# Designing a minibinder for a gluconate 2-dehydrogenase subunit 3 family protein

A tyrosine stands out on the largely helical target site, in the company of aliphatic side chains and several acidic ones. The target is a gluconate 2-dehydrogenase subunit 3 family protein from Chloroflexota, possibly a single domain of it.

Target sequence: MSSTMSALFDECQLRCLAALLDTLIPPDDFPGAWDAGVGDYLQRQLQGDLADLGSSYHDFLRCLDAAARHLHKRDFADLALDARSELLHKVENHQITASWMLEPGKFFPKIVEHCGEGYYSDPGNGGNREGIAWQMIGFEVRG

The starting binder has 64 residues and meets the site mainly through its second and third helices.

Starting sequence: MEEIKEMIKELVEEMKGRSAQEGLRLANEAIKKMAEKAKSPSDFAEVIKTILLIFKILYSDSNR

The two are predicted to dock like this:
């Protein structure tokens, strides 16, 4: 039972979060943000240093699903990459609003920052699994 | 080392006026190119730290 993830995000929110992170850093020759552990990184940060942002993350993910359903009749996670990316551009351009979060575009840059931090920072924080940054330069982790 | 510093300056100019999503894409592409020129993992780690700080300054609200 993933009670830690359930304590902060439900299953639908986790699906949305994974798709959001993989839109920001998609898989290519290297893992995307979700497989790199950025979700675990955020879980730890939202229970610690970023605890004040938990409700904002919750509200933002709800905005993404609401917008995706309105524009495409599908959850955000069910959209193709191009459609997800375009929706995020609408968020950044302040074209998405909801009664529970009037300005998701003001919060979104923090999410992007956290995603980059989770992807490239110290693996001990849950992200950057297997030293992804070292893989980019051909450095191998040796035991 | 000198090439990487110039690449960072160019990246900063490209990121200015861009959205956070576009800025992250530009940064990720630049990091891959800088990785080809990095001489050691510690040099590359400093590059990443610098770029993440620049990203925070350019796109994150300084007031938090």
């Amino acid at each position: 039972m993933s009670s830690t993830m359930s304590a902060l995000f439900d299953e639908c929110q986790l699906r949305c979060l994974a798709a959001l992170l993989d839109t920001l850093i998609p898989p290519d020759d290297f893992p995307g943000a979700w497989d790199a552990g950025v979700g675990d990184y955020l879980q730890r940060q939202l229970q610690g240093d970023l605890a004040d942002l938990g409700s904002s993350y919750h509200d933002f993910l709800r905005c993404l699903d609401a917008a995706a359903r309105h524009l495409h009749k599908r959850d955000f996670a069910d959209l193709a990459l191009d459609a997800r990316s375009e929706l995020l551009h609408k968020v950044e351009n302040h074209q998405i609003t909801a009664s529970w979060m009037l300005e998701p575009g003001k919060f979104f840059p923090k999410i992007v920052e956290h995603c980059g931090e989770g992807y490239y920072s110290d693996p001990g924080n849950g992200g950057n699994r297997e030293g992804i940054a070292w893989q980019m330069i051909g450095f191998e982790v040796r035991g | 080392m000198e090439e990487i510093k110039e690449m960072i300056k160019e990246l900063v100019e490209e990121m200015k006026g861009r959205s956070a999503q576009e800025g992250l894409r530009l940064a990720n592409e630049a990091i891959k190119k800088m990785a080809e020129k990095a001489k050691s993992p510690s040099d590359f780690a400093e590059v990443i730290k610098t770029i993440l700080l620049i990203f925070k300054i350019l796109y994150s609200d300084s007031n938090r």

All structures and binding outcomes here are computed, and none has been tested by experiment. Each variant is made from the running best, initially the starting design.

## 1. Q21N/E22I

Can the Q21N/E22I variant out-bind the running best?

Prediction: No, it falls short. In binder helix 2, Q21 hydrogen-bonds to target S85 and H89, and E22 touches that same histidine. Shorter asparagine may not reach these partners, but the variant has no reliable pose to inspect. The starting design stays.

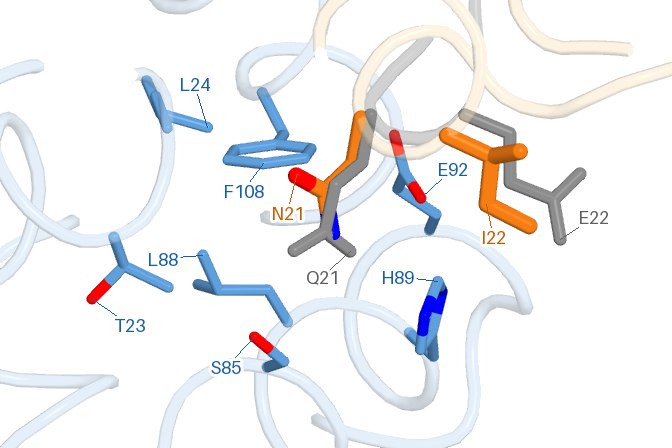
Q21N/E22I, with old side chains gray and new ones orange, near target S85, H89 and E92 in blue. In every panel, a dashed line is a polar contact in that particular model; only those that persist from model to model count as bonds in the text.

## 2. Q21H/P41A/A45I

Claim: the Q21H/P41A/A45I variant and the running best are predicted to bind about equally. True or false?

Prediction: False; the variant binds worse. Besides Q21, it alters two helix 3 residues: P41, resting on target F139, and A45, grazing target W134. Its placement is uncertain, so the cause remains open.

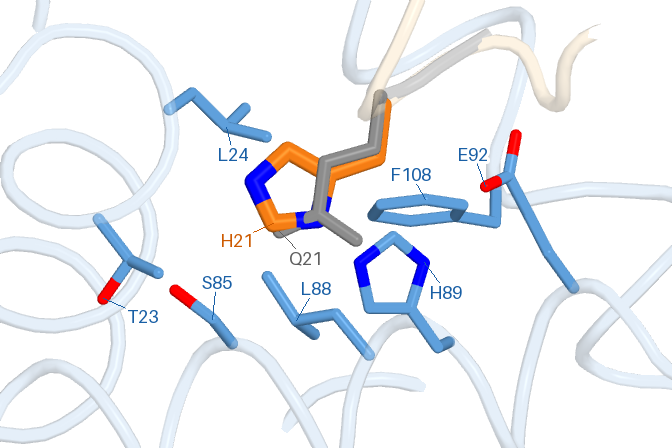
Q21H near target S85, L88 and H89.

## 3. E22D/K32H/F44I

Is E22D/K32H/F44I favourable or unfavourable for modelled binding?

Prediction: Unfavourable. Originally, binder K32 forms a salt bridge with target D28, and binder F44 leans on target I137. Short, mostly neutral histidine probably cannot sustain that bridge, although no dependable complex emerges to check this.

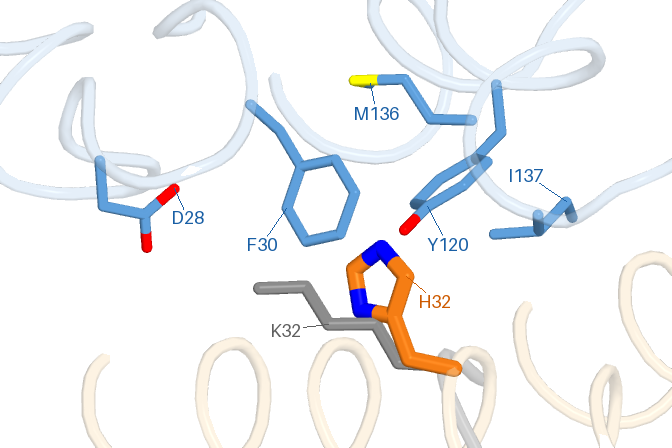
K32H near target D28, F30 and M136.

## 4. Q21K/I31V/P41Q

By your best estimate, does Q21K/I31V/P41Q strengthen, weaken or preserve binding?

Prediction: Weakens, by this estimate. Lysine brings charge to a position beside target L88, while valine shortens a side chain touching target Y120. Either might hurt, as might losing the proline, but the pose is unresolved. The starting design remains the running best.

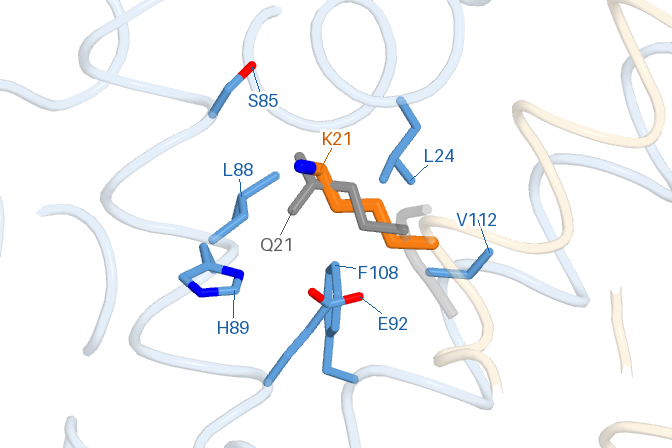
Q21K near target L88, H89 and F108.

## 5. S19G/L24F/K32R

What is the expected impact of S19G/L24F/K32R on binding strength?

Prediction: Binding strength increases greatly. On helix 2, binder F24 retains leucine's contacts with target L24, I25 and V112 and also reaches C115 and G116. Binder G19 gives up a hydrogen bond to target E92, while R32 preserves the bridge to target D28. The ring plausibly fills a hydrophobic hollow better, though its effect is not isolated. All three replacements carry forward.

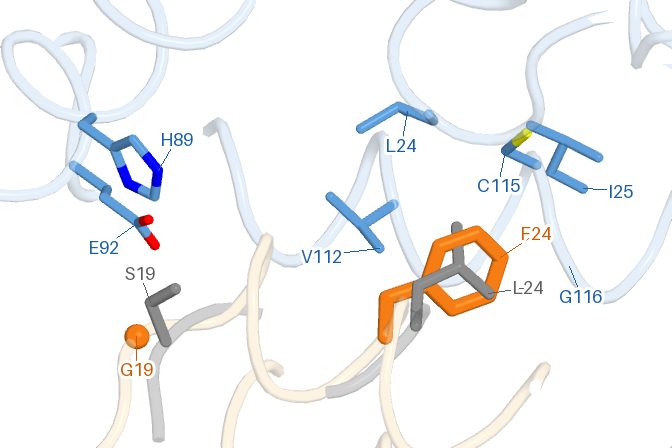
L24F and S19G with target I25, E92, V112, C115 and G116.

## 6. Q21R/E22R/K56I

Is computed binding lower or higher after Q21R/E22R/K56I?

Prediction: Much lower. Binder Q21 sits against target L88 and F108, where arginine may be too long and charged. K56I removes a positive charge beside target E113, and binder E22 has no steady partner to lose. Without a trustworthy pose, the explanation is tentative.

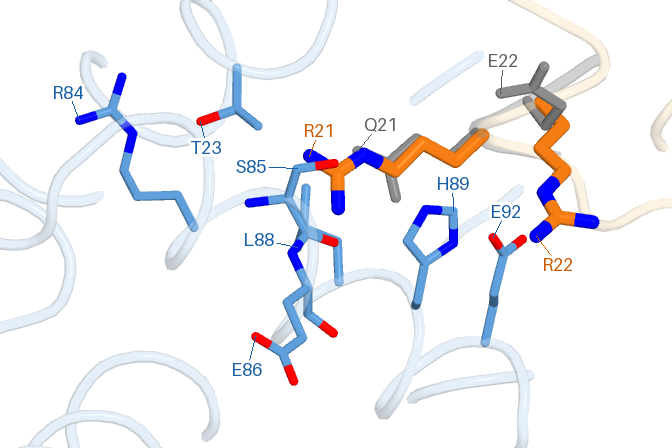
Q21R/E22R, overlaid on the earlier design's pose, near target S85, L88 and H89.

## 7. A35Y/E36Y/I48R

Can the A35Y/E36Y/I48R variant out-bind the running best?

Prediction: No, it falls far short. Binder A35 lies against target I137, and binder I48 against target Y120. A bulky ring and a charged group could disrupt these nonpolar contacts, but the variant cannot be placed with confidence.

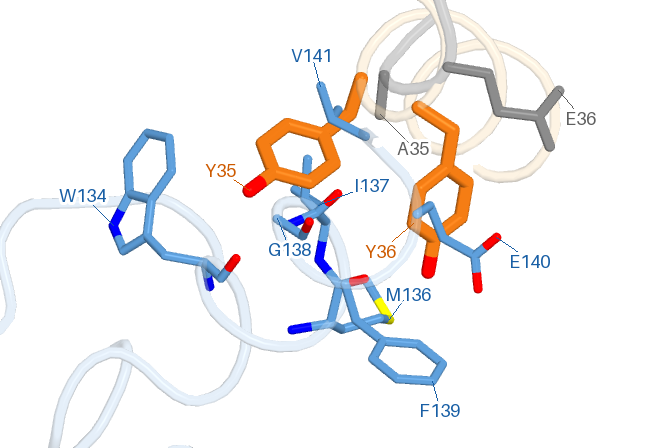
A35Y/E36Y, overlaid on the earlier design's pose, near target M136, I137 and E140.

## 8. A35M/E36A

Claim: the A35M/E36A variant and the running best are predicted to bind about equally. True or false?

Prediction: False; the variant binds worse. Binder position 35 trades target I137 for F139, while position 36 still lacks a steady partner. The binder shifts, gaining contacts with target Y120 but losing Q21's backbone hydrogen bond to target E92. Position 35 may have little room for a larger side chain.

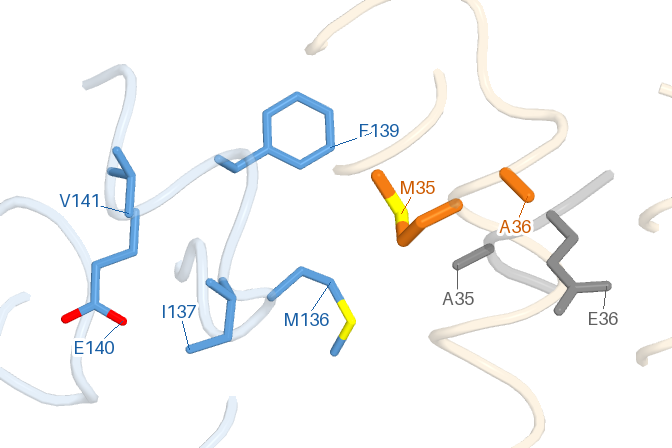
A35M/E36A near target I137, F139 and E140.

## 9. K56R/S60V

Is K56R/S60V favourable or unfavourable for modelled binding?

Prediction: Strongly favourable. On binder helix 3, R56 forms a salt bridge with target E113, which lysine merely touches. V60 exchanges serine's hydrogen bond to that glutamate for packing against target P109, K110 and E113. Charge pairing and broader surface coverage may both contribute, and both replacements are kept.

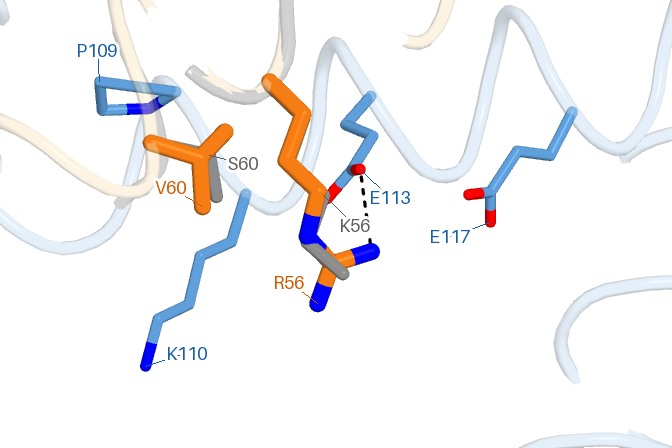
K56R/S60V with target P109, K110 and E113.

## 10. K37P/F44L/R56Q

By your best estimate, does K37P/F44L/R56Q strengthen, weaken or preserve binding?

Prediction: Weakens it greatly, by this estimate. Neutral Q56 still touches target E113 but loses the salt bridge, a likely cost. Binder L44 keeps target I137 and adds F139. Loop position 37 has no stable contact before or after, though proline could constrain the binder's backbone.

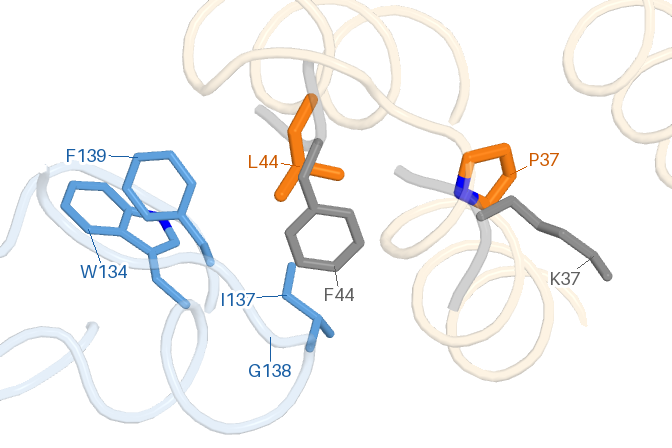
F44L and K37P near target W134, I137 and F139.

## 11. Q21L/E36K/A38T

What is the expected impact of Q21L/E36K/A38T on binding strength?

Prediction: Binding strength increases. Binder L21 loses glutamine's hydrogen bonds to target S85 but nestles among target L24, S85, L88, H89 and F108, suggesting that nonpolar packing can substitute for them. Binder position 36 moves from target V141 to E140, bonding through its own backbone, while T38 only brushes the target. Binder R25 also gains a hydrogen bond to the backbone of target T23. The three replacements advance together, their separate contributions unknown.

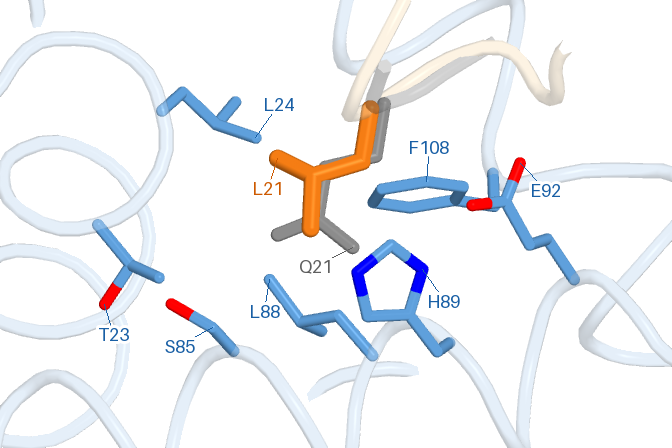
Q21L among target L24, S85, L88, H89 and F108.

## 12. F24Q/S40V/L52K

Is computed binding lower or higher after F24Q/S40V/L52K?

Prediction: Much lower. Of the phenylalanine's partners, binder Q24 retains only target V112. Binder K52 keeps target E117 but loses G116, and loop position 40 remains peripheral. Lost hydrophobic packing is the likely reason.

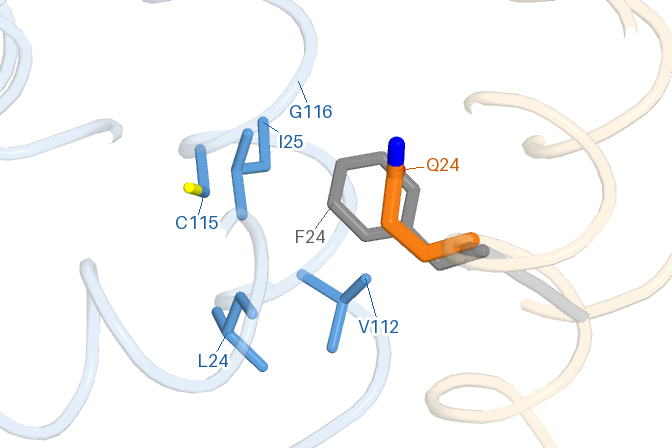
F24Q near target L24, I25, V112 and G116.

## 13. L21D/F24W/R32Y

Can the L21D/F24W/R32Y variant out-bind the running best?

Prediction: No, it falls far short. No convincing pose emerges, but the old contacts suggest three problems. Aspartate brings charge beside target L88 and F108, tryptophan may overfill the hollow at target V112, and tyrosine cannot form the salt bridge with target D28.

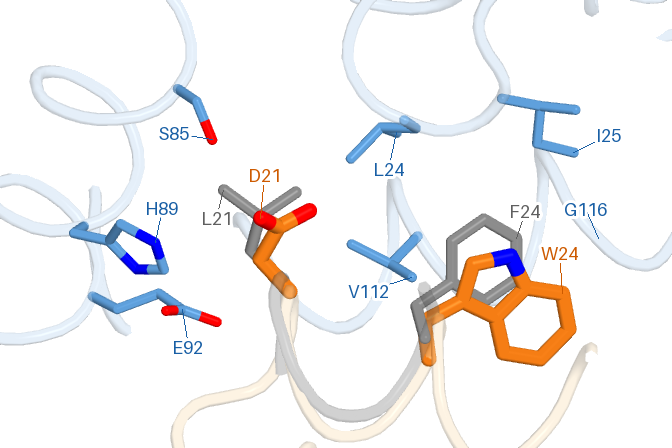
L21D and F24W near target L24, I25, H89 and V112.

## 14. A35P/K39H/R56W

Claim: the A35P/K39H/R56W variant and the running best are predicted to bind about equally. True or false?

Prediction: False; the variant binds far worse. Binder W56 touches target E113 without the salt bridge. Binder P35 loses target M136 and may distort helix 2, while H39 loses lysine's faint contacts. Binder P41 also parts from target W134 and I137.

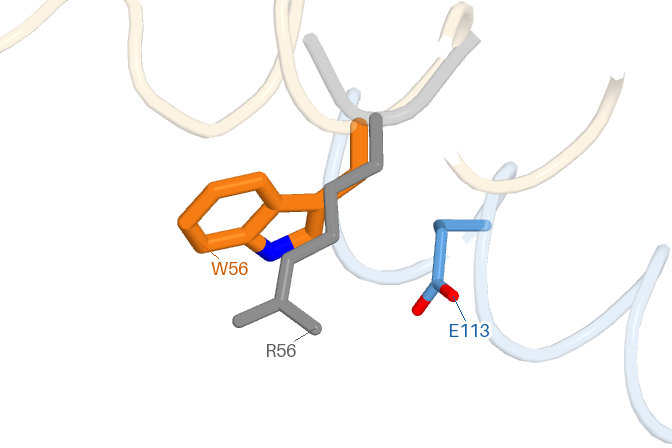
R56W beside target E113.

## 15. F24Y/R25H/Y59R

Is F24Y/R25H/Y59R favourable or unfavourable for modelled binding?

Prediction: Strongly unfavourable. Tyrosine adds a hydroxyl in the nonpolar surroundings of binder F24, and histidine may not reproduce R25's hydrogen bonds to target T23 and S85. Binder Y59 only skims target P109 beforehand. The new pose is too uncertain to test these ideas.

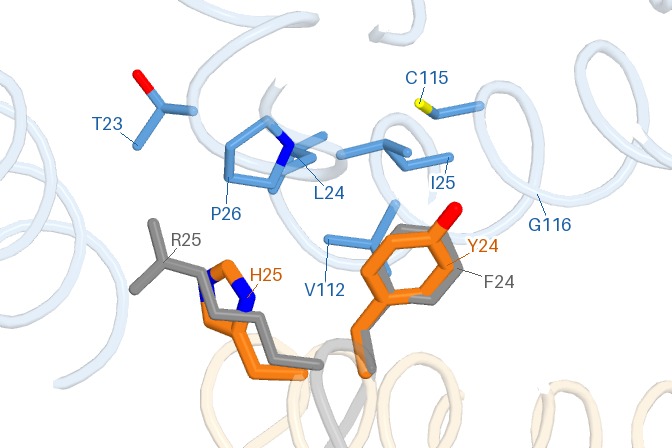
F24Y and R25H near target T23, I25 and V112.

## 16. L21I/L52T/N63I

By your best estimate, does L21I/L52T/N63I strengthen, weaken or preserve binding?

Prediction: Weakens it greatly, by this estimate. Binder I21 loses target L24 and S85, and binder T52 loses target G116. New contacts, including I63 with target K106, apparently do not compensate. Leucine's shape may fit both sites better than side chains that branch nearer the backbone.

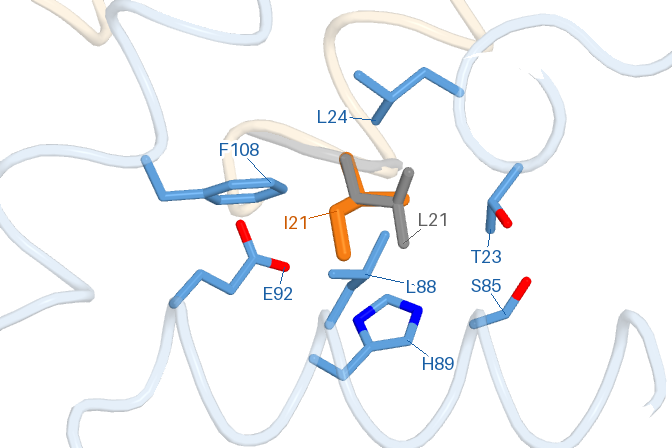
L21I near target L24, S85, L88 and F108.

## 17. T38N/F44W/I48K

What is the expected impact of T38N/F44W/I48K on binding strength?

Prediction: Binding strength decreases sharply. Binder position 44 leaves target A133, M136 and I137 for Y120. Binder K48 still touches that tyrosine and hydrogen-bonds to its backbone, while N38 has no lasting contact. The loss of nonpolar packing probably outweighs the new bond.

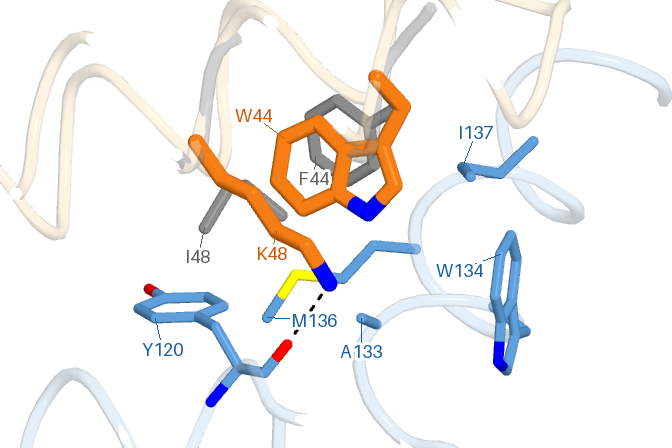
F44W and I48K near target Y120, A133, M136 and I137.

## What the predictions favour

The overall best is variant 11, predicted to bind far better than the start, with a confidently modelled interface. It carries S19G/Q21L/L24F/K32R/E36K/A38T/K56R/S60V.

Final sequence: MEEIKEMIKELVEEMKGRGALEGFRLANEAIRKMAKKTKSPSDFAEVIKTILLIFRILYVDSNR

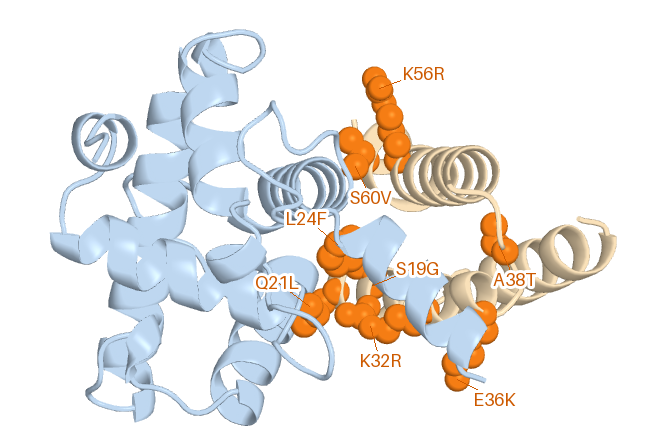
The final complex, with the target pale blue, the binder pale orange and side chains that differ from the start as orange spheres.

Because every variant combines replacements, preferences at single positions are inferences. On binder helix 2, the predictions favour leucine at 21, against target L88 and F108, and phenylalanine at 24, reaching from target I25 to G116. Arginines supply polar links, from 25 to target T23 and S85 and from 32 to target D28. Binder N28, I31 and I48 gather around target Y120, offering a hydrogen bond and aliphatic cover.

On helix 3, they favour phenylalanine at 44 against target M136 and I137, leucine at 52 over target G116, arginine at 56 paired with target E113, and valine at 60 beside target P109.

They disfavour charge at binder positions 21, 48 and 52, polar or oversized groups at 24, bulk or proline at 35, and loss of the positive charges at 32 and 56. This target appears to want closely fitted hydrophobic side chains, with arginines placed to meet its acidic residues.